Substitutions in a nanobody designed against a Clp R domain-containing protein

The target was a Clp R domain-containing protein from Coprobacillaceae.

Target sequence: MLTAFDEKAQKAIVIAESIAFDLGHSSVGSEHLLLSLLKIKDCPFSKILKTYHVDDEMIYEDVVRLFGEKDIQPFYMEYSEVVKKILEDAMSMSEAKKESKVSLNTLSIAMLLQKEV

Starting nanobody, numbered sequentially along the chain: DVQLQASGGGSVQAGGSLRLSCVASQNISDFFSMGWYRQVPGSQRERVALIFDKKINYAGSVEGRFTISRDNAKNSIYLQMNNLKPEDSAVYYCRASYFGVYWGQGTQVTVSS

All structures and outcomes here came from computational prediction, and none was measured in an assay.

The first candidate put threonine in place of the nanobody's Ile28, tyrosine in place of Asn57 and isoleucine in place of Val101, and it scored far below the starting design. Originally, Val101 in CDR3 rested against target Ser18, Asn57 in CDR2 grazed target Tyr60 and Glu69, and Ile28 in CDR1 had no stable partner. The variant could not be placed reliably, so its contacts offered no explanation. The starting design remained the baseline.

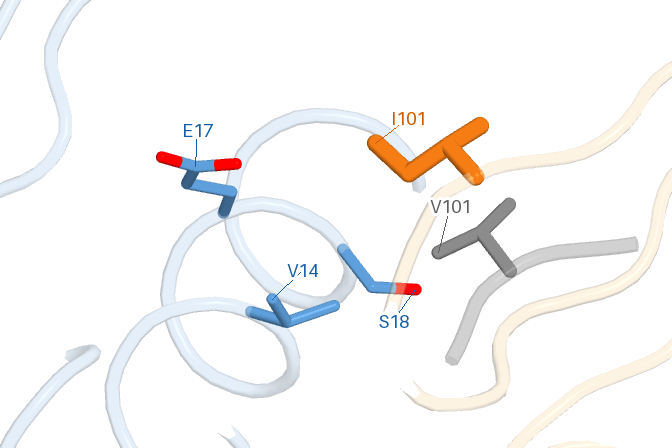
Isoleucine in place of Val101 near target Val14, Glu17 and Ser18, with the old side chain gray, the new one orange and target residues blue. Throughout, dashed lines are the polar contacts of just the one model drawn; only those that persist from model to model count as bonds in the text.

Phenylalanine in place of Leu50 in CDR2 was computed to be unfavorable. Both side chains lay against target Asp22, but binder Phe52 lost its contact with target Ile19, and binder Lys55 came off target Tyr60. The larger ring may have displaced its neighbors.

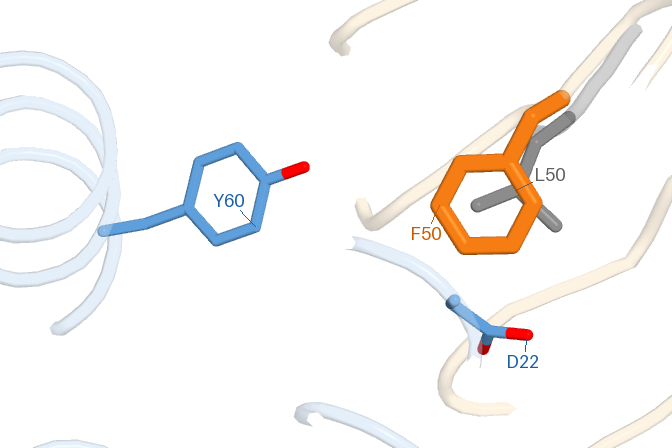
Phenylalanine in place of Leu50, with target Asp22 and Tyr60.

Aspartate in place of Leu50 was predicted to be severely damaging. No dependable binding geometry emerged. Since the leucine had touched target Asp22, a plausible cause was the cost of bringing two negative charges together in a partly buried spot.

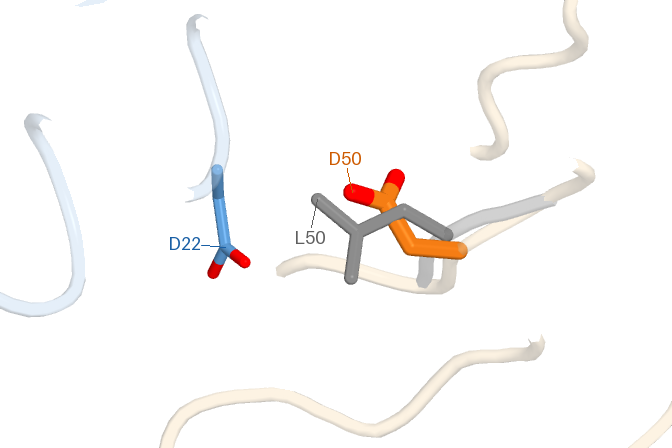
Aspartate in place of Leu50, overlaid on the baseline pose beside target Asp22.

With arginine in place of Lys55 and tyrosine in place of Asn57, the nanobody was less likely to bind, by the model. Arginine preserved the salt bridge to target Glu61 but gave up packing against target Glu57. Tyrosine made fuller contact with target Tyr60 and Glu69 than asparagine had, yet the pair still fell short.

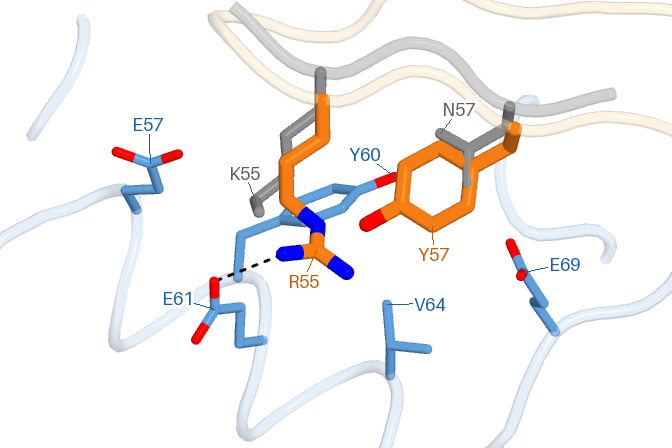
Arginine in place of Lys55 and tyrosine in place of Asn57, with target Glu57, Tyr60, Glu61 and Glu69.

Serine in place of Phe52, combined with leucine in place of Ser97, scored below the baseline. The substitutions removed a CDR2 ring that had touched target Ile19, Lys39 and Tyr60, and a CDR3 hydroxyl that had hydrogen-bonded to target Ser18. Either loss could have mattered, but the new complex was too uncertain to interpret.

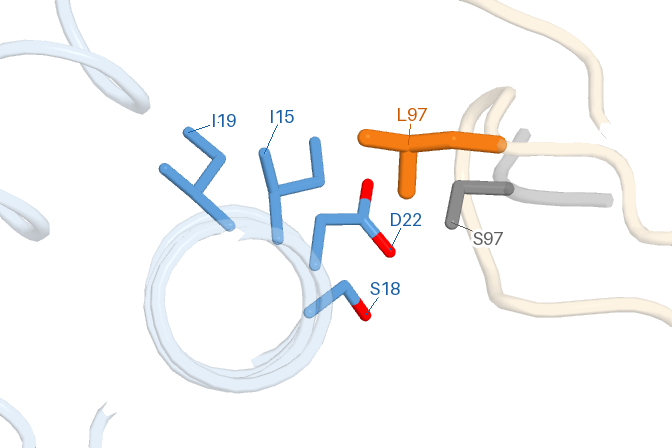
Leucine in place of Ser97, with target Ile15, Ser18, Ile19 and Asp22.

Glutamate in place of Phe99 in CDR3 was predicted to be advantageous and became part of the baseline. Phenylalanine had leaned on target Lys11 and Ile15. Glutamate gave up the packing against Ile15 but stayed against Lys11 and formed a salt bridge with it, suggesting that a complementary charge was worth more here than a hydrophobic ring.

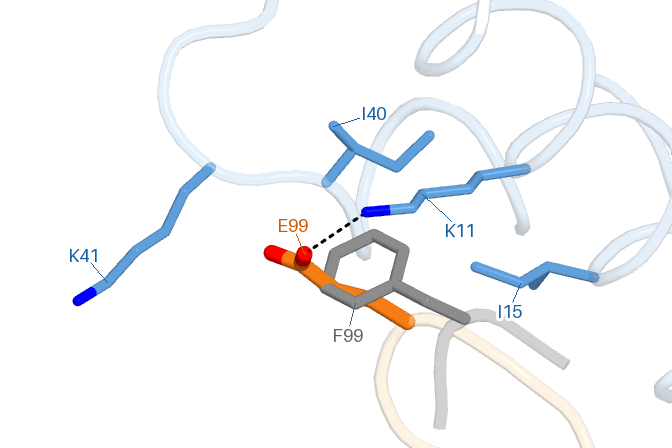
Glutamate in place of Phe99, with target Lys11, Ile15, Ile40 and Lys41.

The next candidate had tryptophan in place of Phe32, lysine in place of Arg95 and aspartate in place of Gly100. It was computed to be favorable, and all three were carried forward. In CDR1, tryptophan covered target Ile15, Ile19 and Lys39, as phenylalanine had. In CDR3, lysine kept a hydrogen bond to target Ser18 and the salt bridge to Asp22, while losing Phe21 and the Ser18 backbone. The new aspartate reached target Lys11, although binder Glu99 lost its salt bridge there and binder Ser97 lost its hydrogen bond. No single substitution could be credited.

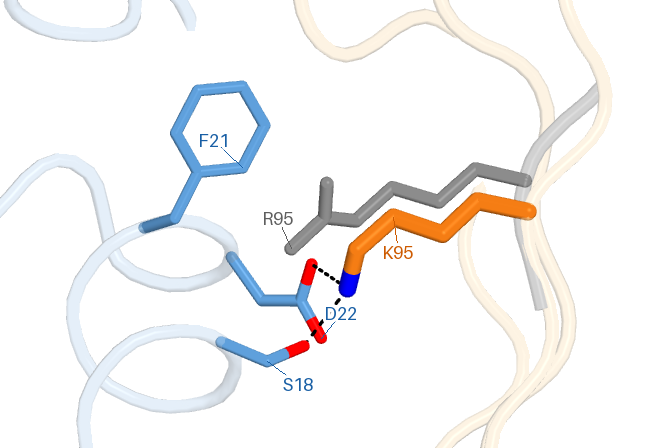
Lysine in place of Arg95, with target Ser18, Phe21 and Asp22.

Leucine in place of Lys55, isoleucine in place of Ser97 and glutamate in place of Asp100 together scored far below this new baseline. Locally the contacts looked reasonable: leucine met target Val64, isoleucine met target Ser18 and Ile19, and glutamate formed a salt bridge with target Lys11. However, the nanobody shifted, and its Trp32 left target Ile15 and Ile19 for Leu35 and Tyr60. That rearrangement may have outweighed the local gains.

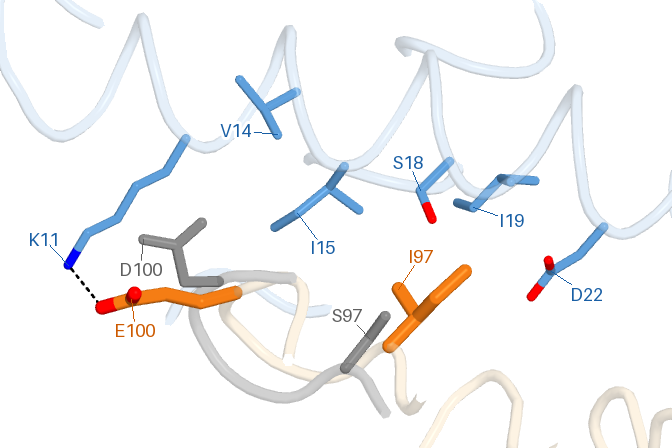
Glutamate in place of Asp100 and isoleucine in place of Ser97, with target Lys11, Ile15, Ser18 and Ile19.

A candidate with isoleucine in place of Phe52 and tyrosine in place of Glu99 was predicted to be damaging. Isoleucine held on to target Tyr60 but not Lys39, and tyrosine only brushed the surface around target Lys11 and Lys41. Binder Asp100 and Val101 also lost their respective contacts with target Lys11 and Ile15. Removing an acid near those lysines may have loosened CDR3.

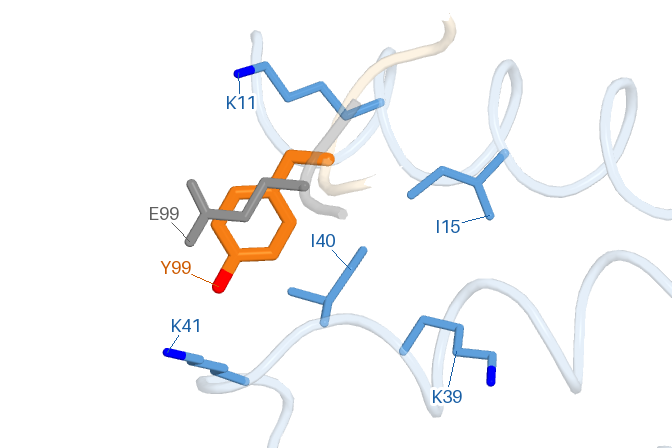
Tyrosine in place of Glu99, with target Lys11, Ile15, Lys39, Ile40 and Lys41.

Valine in place of Phe52, paired with methionine in place of Ser97, made the nanobody more likely to bind, by the model. Both entered the baseline. Valine retained only target Tyr60, while methionine settled against target Ile15 and Ser18, where serine had made just a glancing contact with Ser18. Binder Lys95 gained a hydrogen bond to the Ser18 backbone, though binder Trp32 lost target Ile15 and binder Ser33 lost its bond to target Asp22. Methionine's flexible chain may have fitted this helix well, but neither substitution was tested alone.

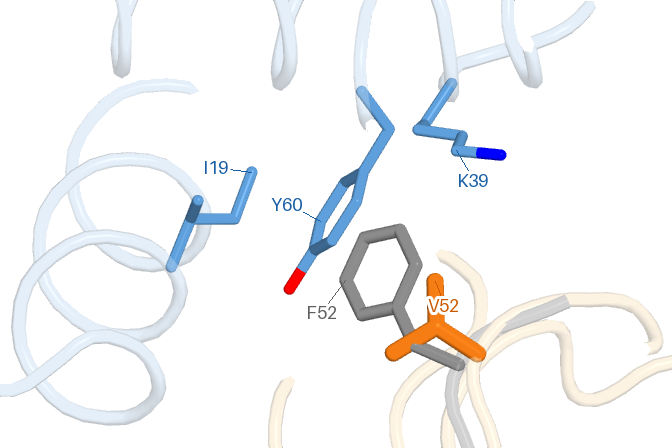
Valine in place of Phe52, with target Ile19, Lys39 and Tyr60.

Valine in place of Leu50 was computed to be strongly unfavorable. It still touched target Asp22, and the only loss was the hydrogen bond from binder Lys95 to the target's Ser18 backbone. The contacts did not explain so large a drop, though the results with phenylalanine, aspartate and valine together suggested a need for leucine's particular shape.

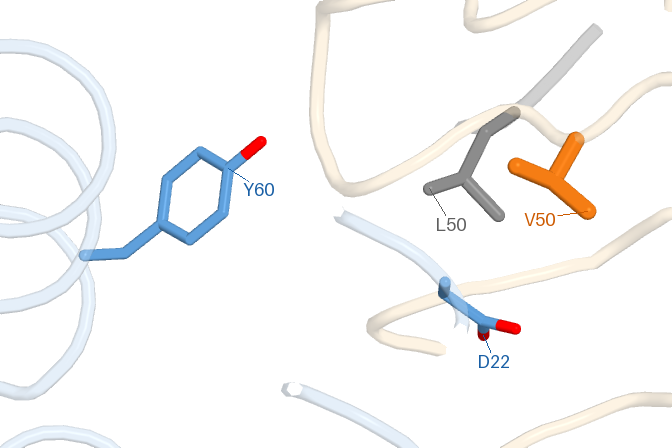
Valine in place of Leu50, with target Asp22 and Tyr60.

Isoleucine in place of Val52 and alanine in place of Asp53 scored below the baseline. Isoleucine touched target Tyr60 just as valine had. Alanine removed a negative charge near target Asp56 and Glu57, but also the salt bridge to target Lys39, and binder Lys95 again lost its bond to the Ser18 backbone. Added packing against target Tyr60, Glu57 and Ile19 apparently did not compensate.

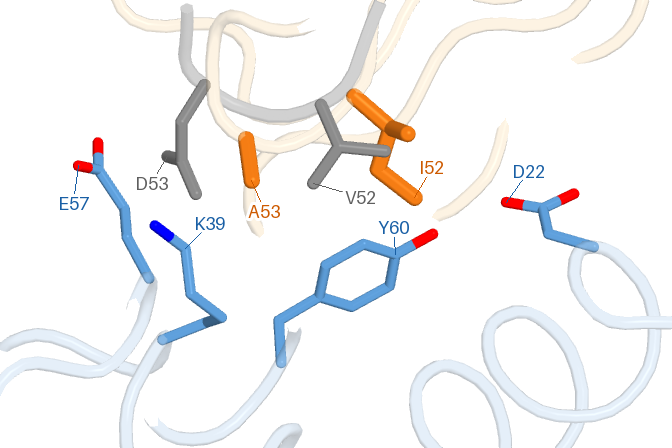
Alanine in place of Asp53 and isoleucine in place of Val52, with target Asp22, Lys39, Glu57 and Tyr60.

Lysine in place of Tyr58 in CDR2 left the nanobody less likely to bind, by the model. Tyrosine had only skimmed target Asp71, whereas lysine formed a salt bridge with target Glu69, so the contacts did not account for the result. In general, an exposed ion pair may fail to repay the cost of shedding water.

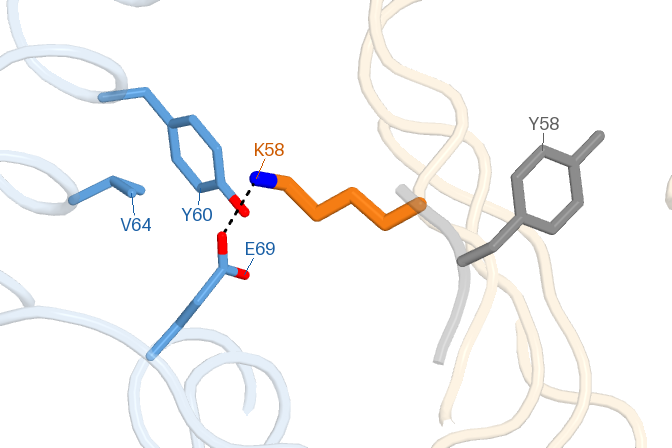
Lysine in place of Tyr58, with target Tyr60, Val64 and Glu69.

Histidine in place of both Lys55 and Tyr58 was predicted to be tolerated, scoring about level with the baseline, which was retained. Binder His55 exchanged the salt bridge to target Glu61 for a hydrogen bond, His58 had no lasting contact, and Trp32 regained target Ile15. A polar partner for Glu61 seemed sufficient in this setting.

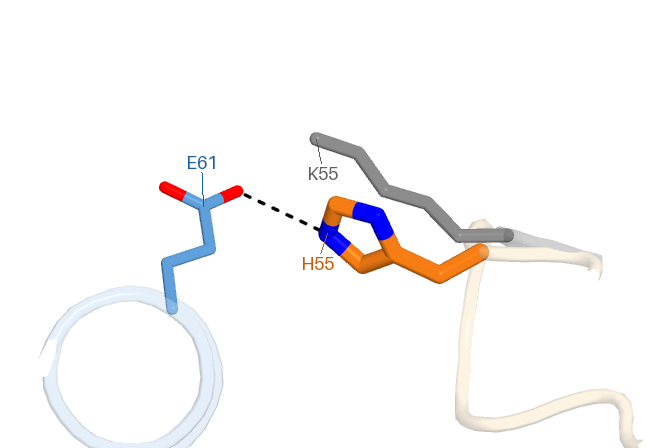
Histidine in place of Lys55, with target Glu61.

Glutamate in place of Asn57, asparagine in place of Asp100 and leucine in place of Val101 were jointly computed to be highly unfavorable. Glutamate brought a like charge close to target Glu69, and asparagine lost the salt bridge and packing with target Lys11. Leucine only grazed target Val14 and Ser18, where valine had nestled against both and Ile15. Any of the three could have contributed.

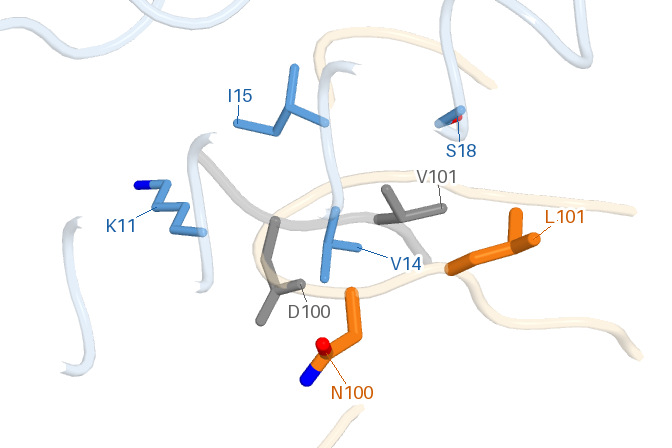
Leucine in place of Val101 and asparagine in place of Asp100, with target Lys11, Val14, Ile15 and Ser18.

Tyrosine in place of Ala59, together with leucine in place of Met97, scored far below the baseline. The bulky CDR2 tyrosine made weaker contact with target Asp71 than alanine had, and leucine touched target Ile19 instead of Ile15 and Ser18. Despite new hydrogen bonds elsewhere, the framework lost some packing against target Phe21, Ile72 and Gln73, which suggested a poorer overall fit.

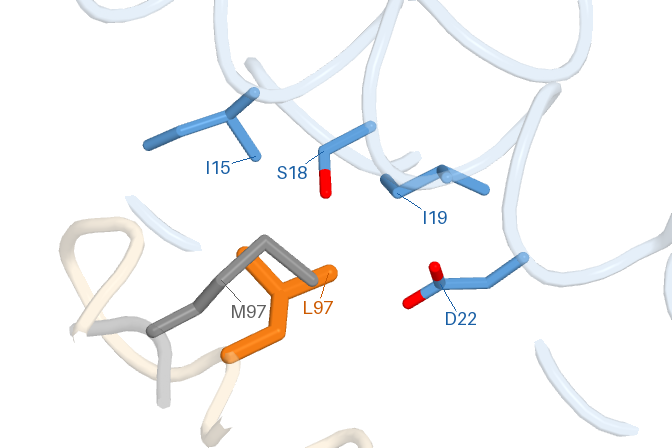
Leucine in place of Met97, with target Ile15, Ser18, Ile19 and Asp22.

The best design overall carried Trp32, Val52, Lys95, Met97, Glu99 and Asp100. It scored far above the starting nanobody, and its interface was predicted with confidence.

Final sequence: DVQLQASGGGSVQAGGSLRLSCVASQNISDFWSMGWYRQVPGSQRERVALIVDKKINYAGSVEGRFTISRDNAKNSIYLQMNNLKPEDSAVYYCKAMYEDVYWGQGTQVTVSS

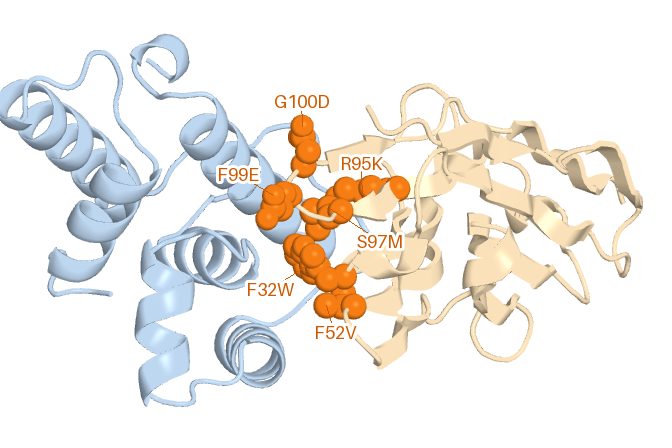
The whole final complex, with the target pale blue, the nanobody pale orange and side chains that differ from the start as orange spheres.

Taken together, the predictions favored a CDR3 fitted to the target helix running from Lys11 to Asp22. That meant acidic side chains at binder positions 99 and 100 near target Lys11, methionine at 97 and valine at 101 against target Ile15 and Ser18, and a positive charge at 95 for target Asp22. Elsewhere on the binder, they favored an aromatic residue at 32 over target Ile19 and Lys39, leucine at 50, a hydrophobic residue at 52 against target Tyr60, aspartate at 53 for target Lys39, and lysine or histidine at 55 for target Glu61. Most of these preferences were inferred from combined substitutions.

The nanobody's framework, which was never varied, also carried much of the modelled interface. Its Tyr37 and Trp103 lay against target Phe21, while its residues 44 to 47 gripped the target loop from Glu69 to Phe75.

The predictions argued against replacing binder Leu50, and against combinations that removed acids near target lysines, put an acid beside target Glu69, or included isoleucine at 52, tyrosine at 57 or 59, or leucine or isoleucine at 97 or 101. They favored keeping the overall fit, since an added contact, even a salt bridge, was often not enough to improve predicted binding.